Client: An aspartate on a strand of my target lies where the CDR1 and CDR2 loops of my nanobody meet. The target is an antibiotic biosynthesis monooxygenase from Desulfobacterales: MGILIVKMNVLAEKRKEVWQTINSLTADIKKEQGCVDSGFFQNATDENEILYLTTWTDRNALEAYLKSVKFTVLLGIRSLLRKEPTINICEDESFCRRGGG

The starting nanobody is: QVQLQESGGGLVQAGGSLRLTCALSERRGITFSLGWFRQPPGKEREFVASLGVITGNTHYTDSVKGRFTISRDNAENTLYLQMNSLKTEDTAVYYCAALSVPGGGGFYYRLYWGQGTQVTVSS

Predicted complex (target, then binder):
Amino acid sequence: MGILIVKMNVLAEKRKEVWQTINSLTADIKKEQGCVDSGFFQNATDENEILYLTTWTDRNALEAYLKSVKFTVLLGIRSLLRKEPTINICEDESFCRRGGG
Amino acid sequence: QVQLQESGGGLVQAGGSLRLTCALSERRGITFSLGWFRQPPGKEREFVASLGVITGNTHYTDSVKGRFTISRDNAENTLYLQMNSLKTEDTAVYYCAALSVPGGGGFYYRLYWGQGTQVTVSS
């Protein structure tokens, strides 16, 4: 199973625009080959911190998504963030926990 | 933290049906990507089925396609595995699993397992 984790810190005044972009992008993510699940999660104690989590049947499906136009468009939201997003790619939960991004 | 409890296992004749139930309790964190796995006697645990919580997408191992159905009840926070046309090779301990993002710093995830329920299919 492939796992993609993208941590974002959104500019407060851009939060609505980020959510609109996210909703547009997730409308079709379930149709991506090998996509098991996809979700955006807001930190309960920091409303500007958002986690994008996707799961895939295998590494090849995840890598195809990472090269896709859809993922490239998602990365375009970096202009709406306080800092560069943190991107982690994992096949086992023990390898996905990384301090400092 | 997610806690998972399976039930519904038992002894059944080949060709029969069983419905496994997995109750999910969540104190902190977000449940994501649900699944069923099984461990046949003397073998390693193997994938059976998965369900995306957000997407609704399902995936099955080839040997169970058309016979098993994974589903969940959002209101009851319960995962199901409907097993029809059971075969002796389906004999195993069945485990439910959930990928969860626990609350707190670091934004990490953890795969949680239930204790398992025995399914025995006799000819």
């Amino acid at each position: 199973m492939g796992i993609l984790i993208v941590k974002m810190n959104v500019l407060a005044e851009k939060r609505k625009e980020v959510w609109q972009t996210i909703n547009s992008l997730t409308a079709d993510i379930k149709k991506e080959q090998g996509c098991v699940d996809s979700g955006f999660f807001q930190n309960a104690t920091d409303e500007n911190e958002i986690l994008y989590l996707t799961t895939w049947t295998d590494r090849n499906a995840l890598e195809a998504y990472l090269k896709s136009v859809k993922f490239t468009v998602l990365l375009g939201i970096r202009s709406l963030l306080r800092k560069e997003p943190t991107i982690n790619i994992c096949e086992d939960e023990s390898f996905c926990r990384r301090g400092g991004g | 933290q997610v806690q998972l409890q399976e039930s519904g296992g038992g002894l059944v004749q080949a060709g029969g049906s069983l419905r496994l139930t997995c109750a999910l309790s969540e104190r902190r964190g977000i449940t994501f990507s649900l699944g069923w796995f099984r461990q046949p006697p003397g073998k390693e645990r193997e994938f059976v089925a998965s369900l995306g919580v957000i997407t609704g997408n399902t995936h099955y191992t080839d040997s169970v396609k058309g016979r098993f159905t994974i589903s969940r009840d959002n209101a009851e926070n319960t995962l199901y595995l409907q097993m029809n046309s059971l075969k002796t090779e389906d004999t195993a301990v069945y485990y439910c699993a959930a990928l969860s993002v626990p609350g707190g710093g670091g934004f990490y995830y953890r795969l949680y397992w239930g204790q398992g329920t025995q399914v025995t299919v006799s000819s």

Consultant: That aspartate is target D37, numbering each chain sequentially rather than by an antibody scheme. Every structure and effect on binding discussed here is computed, not measured.

Client: What does S33T do in CDR1?

Consultant: It ranks higher and carries forward. Serine touches and hydrogen-bonds to target T55, and its backbone bonds to D37. Threonine keeps only the bond to target T55, so the contacts don't explain the gain.

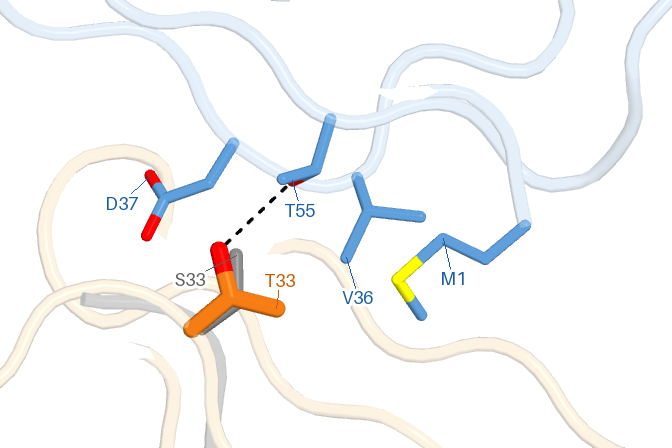
S33T near target D37 and T55, with the old side chain gray, the new one orange and target residues blue. The close-ups each come from a single predicted structure, whose polar contacts are dashed; a bond that most other predictions lack is treated as absent in the text.

Client: And V53F+G103T, in CDR2 and CDR3?

Consultant: This variant ranks lower than the best design so far. Position 53 keeps its backbone bond to target D37, and 103 still only grazes target A44. Binder L111 loses target E93, but neither replacement can be singled out.

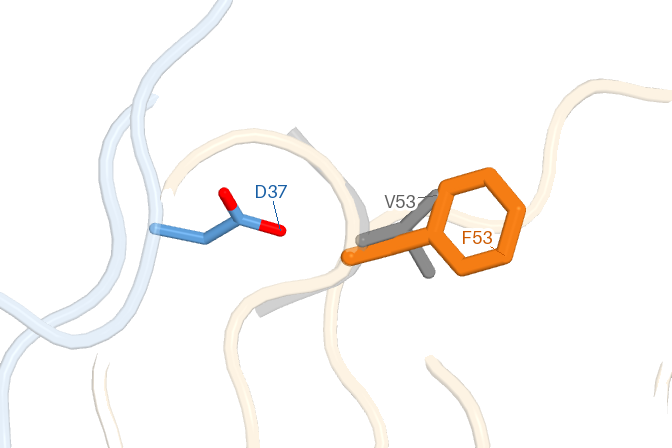
V53F beside target D37.

Client: What about T55R in the nanobody's CDR2?

Consultant: It ranks far lower. Threonine nestles against target K30 and D37, hydrogen-bonds to the V36 backbone and bonds to D37 through its own backbone. Arginine yields no reliable pose, perhaps being too long for that niche.

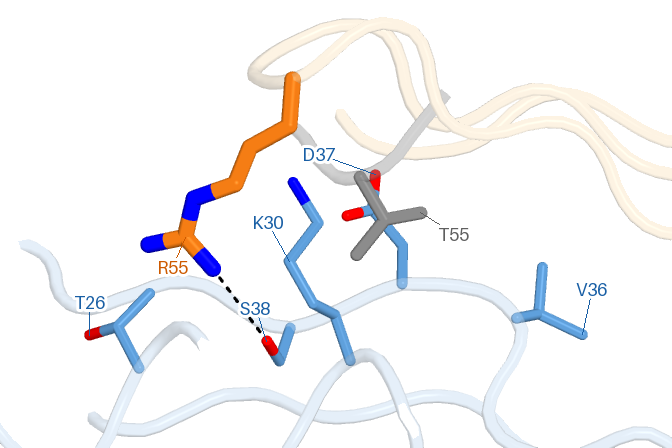
T55R with target K30, V36, D37 and S38.

Client: How does I54R fare, next door?

Consultant: It ranks lower. The backbone bond to target D37 survives, but the side chain leaves D37 and S38 for F41, while binder W113 gains target E93. Arginine forms no salt bridge with D37, and isoleucine's compact fit probably serves better.

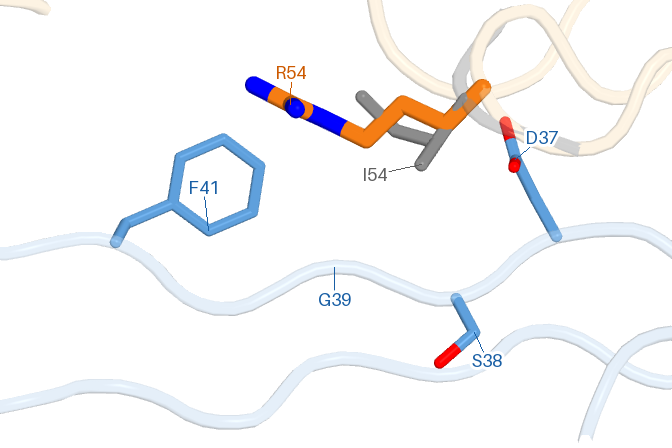
I54R with target D37, S38 and F41.

Client: Suppose we make N57F+F107L.

Consultant: The pair ranks far lower, with no dependable placement. In CDR2, N57 normally hydrogen-bonds to the backbone of target K30 and C35. In CDR3, F107 covers target K7, N43 and E49 through L51. Losing either the polar amide or the broad ring could matter.

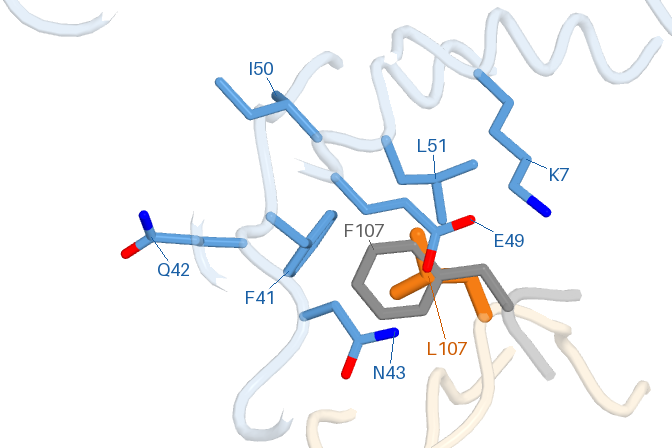
F107L with target K7, N43, E49 and L51.

Client: What happens with T55M on the nanobody?

Consultant: That also ranks far lower, and the pose is uncertain. Methionine is uncharged, so charge alone can't explain both results here. Like arginine, it is long and lacks the hydroxyl that presumably bonds to the target V36 backbone.

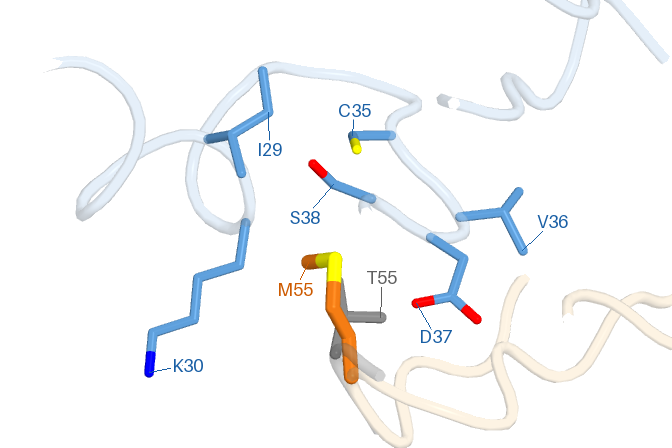
T55M with target K30, V36 and D37.

Client: And L111Y in CDR3?

Consultant: It ranks about level, so leucine stays. Tyrosine keeps the contact with target E93 and adds I3, with no evident benefit from the extra surface.

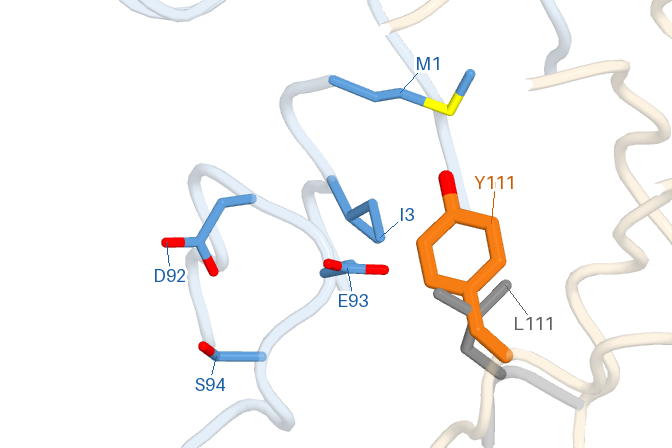
L111Y with target I3 and E93.

Client: How about F32K+H59G?

Consultant: Together they rank far lower, without a trustworthy pose. In CDR1, F32 lies across target D37 through G39, F41 and L53 through T55. In CDR2, H59 rests on target V36 and T57. Lysine puts charge on a partly hydrophobic patch and glycine removes a side chain, so either could be responsible.

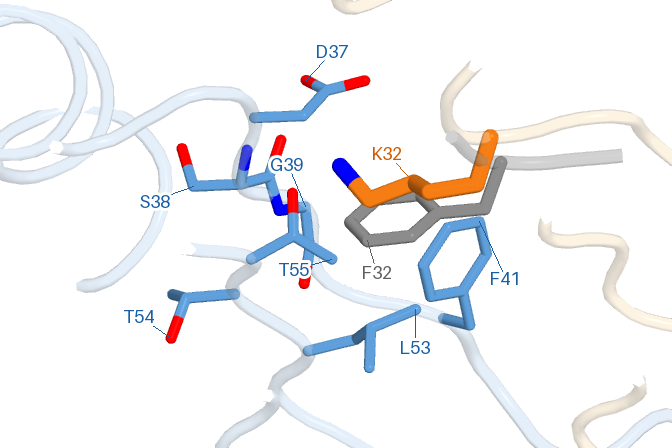
F32K with target D37, G39, F41 and L53.

Client: What of F32V+L51M?

Consultant: Again the variant ranks far lower and has no convincing pose. Binder L51, in CDR2, only brushes target V36, whereas valine could hardly cover the patch under F32. I suspect the lost ring, though the replacements aren't separated.

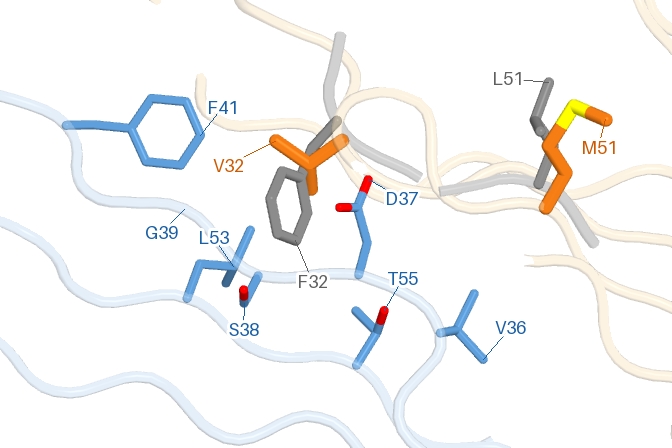
F32V+L51M with target V36, D37, F41 and L53.

Client: Where does P102Y+Y109L land, with both in CDR3?

Consultant: It ranks higher and becomes the best design so far. Neither residue at 102 touches the target steadily. At 109, tyrosine meets target I3, I5, C90 and C96, while leucine meets I5 and L53. Binder F107 also gains target F41. Leucine may suit that aliphatic surface, or position 102 may reshape the loop, so the credit stays with the pair.

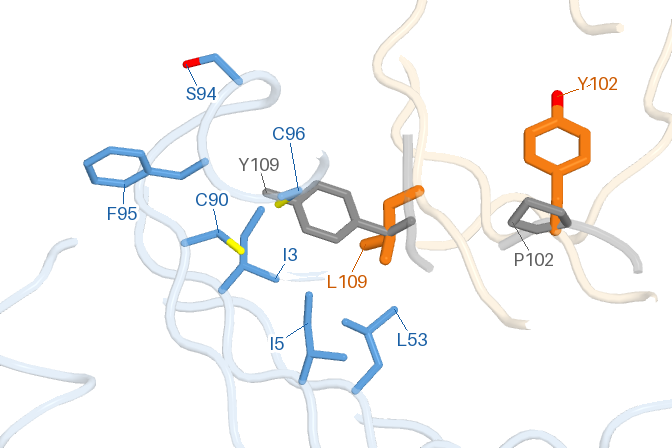
P102Y+Y109L with target I3, I5, L53 and C96.

Client: And L99Q, in the same loop?

Consultant: It ranks lower. Leucine sits against target I3, but glutamine only skims I3 and target T55, and binder F32 loses target G39. A polar amide is probably a poorer partner for isoleucine.

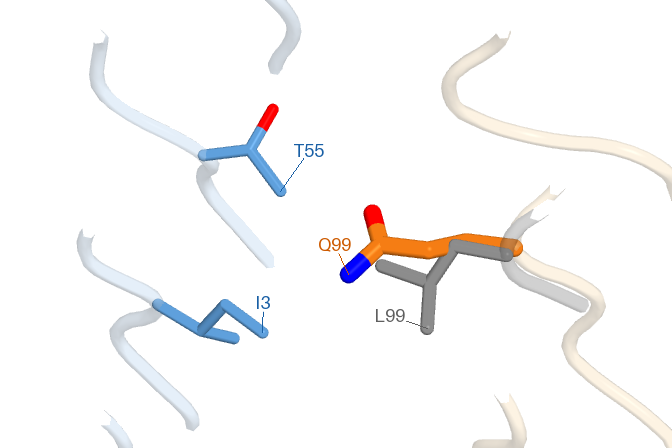
L99Q with target I3 and T55.

Client: What does F32Y do?

Consultant: It ranks far lower. Tyrosine keeps most of the ring's contacts and adds hydrogen bonds to the backbone of target S38, G39 and L53, while binder T55 gains one to D37. Those additions don't explain the drop. Possibly the hydroxyl is costly to bury or crowds a space that phenylalanine just fills.

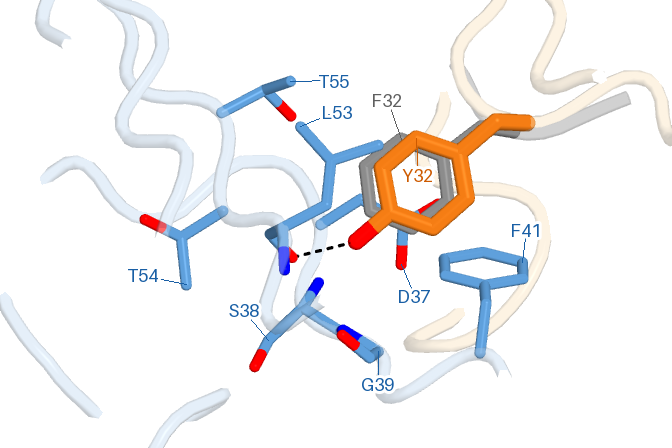
F32Y with target S38, G39, F41 and L53.

Client: How does I30V+L111M compare?

Consultant: It ranks much the same and isn't kept. In CDR1, valine touches target F41 as isoleucine does, while methionine at 111 trades target E93 for C96. Both positions seem tolerant of modest hydrophobic changes.

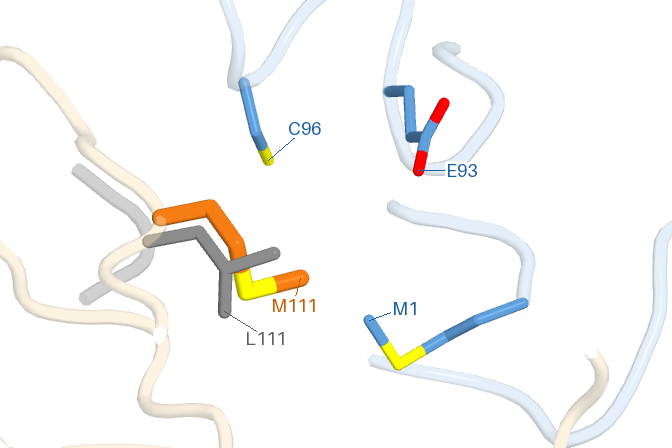
L111M with target E93 and C96.

Client: What about N57F alone?

Consultant: By itself it ranks far lower. The ring leans on target K30 but loses the bonds to the K30 and C35 backbone, along with the V36 contact. Binder F37 gains target M1 and binder T55 gains a bond to D37, apparently without compensating. This could account for the earlier pair's result, leaving F107L unresolved.

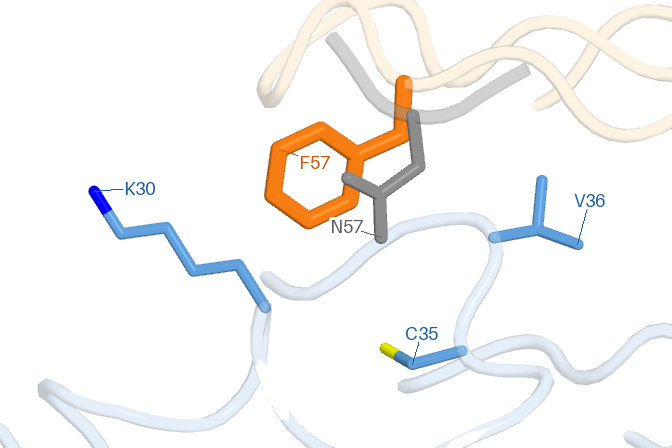
N57F with target K30, C35 and V36.

Client: And L51V+T55Q, both in CDR2?

Consultant: They rank far lower, with no credible pose. Binder L51 has only its faint contact with target V36 to lose, though it may support the loop. Glutamine can hydrogen-bond but, like arginine and methionine, is longer than threonine. That fits a tight niche at 55, although L51V may contribute.

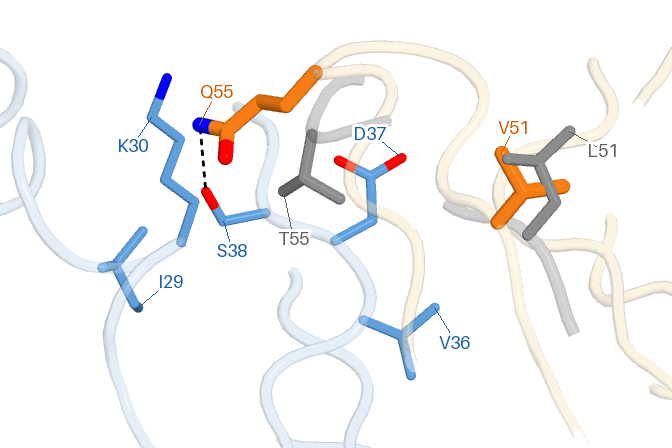
L51V+T55Q with target K30, V36 and D37.

Client: What does G103A do in CDR3?

Consultant: It ranks higher and is kept. Glycine has no steady target contact, while alanine forms a backbone-to-backbone hydrogen bond with target A44, although binder I54 loses its side-chain contact with D37. A small methyl group may steady the loop in a suitable shape. Threonine, tried alongside V53F, makes no such bond.

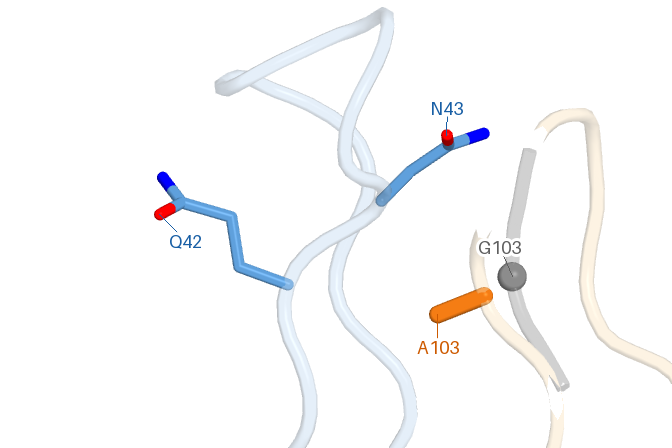
G103A near target Q42 and N43.

Client: Which design is best overall?

Consultant: The one carrying S33T+P102Y+Y109L+G103A. It ranks far higher than the start, with moderate confidence in its predicted interface: QVQLQESGGGLVQAGGSLRLTCALSERRGITFTLGWFRQPPGKEREFVASLGVITGNTHYTDSVKGRFTISRDNAENTLYLQMNSLKTEDTAVYYCAALSVYAGGGFYLRLYWGQGTQVTVSS

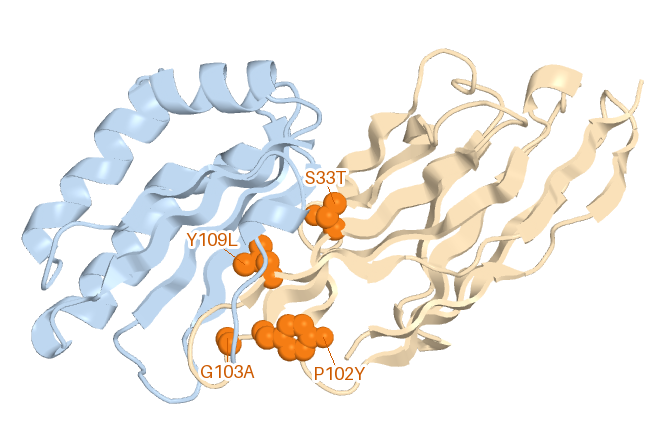
The final complex, with the target pale blue, the binder pale orange and side chains that differ from the start as orange spheres.

Client: So what does this target want from a binder?

Consultant: The predictions favor a close fit along the target strand around D37, with backbone bonds from binder positions 53 to 55. They favor isoleucine at 54, and short polar side chains, T55 and N57, bonding to the target backbone at V36, K30 and C35. In CDR1, they prefer phenylalanine at 32 over target G39, F41 and L53, and threonine at 33 against target T55.

In CDR3, they favor leucine at 99 near target I3 and alanine at 103 beside target A44. The best design also lays F107 across target F41 and L51, and L109, introduced with Y102, against target I5 and L53. Binder positions 30 and 111 appear more forgiving.

The predictions argue against long side chains at binder 55, arginine at 54, phenylalanine at 57, glutamine at 99 and even an added hydroxyl at 32. Extra contacts alone don't ensure stronger predicted binding.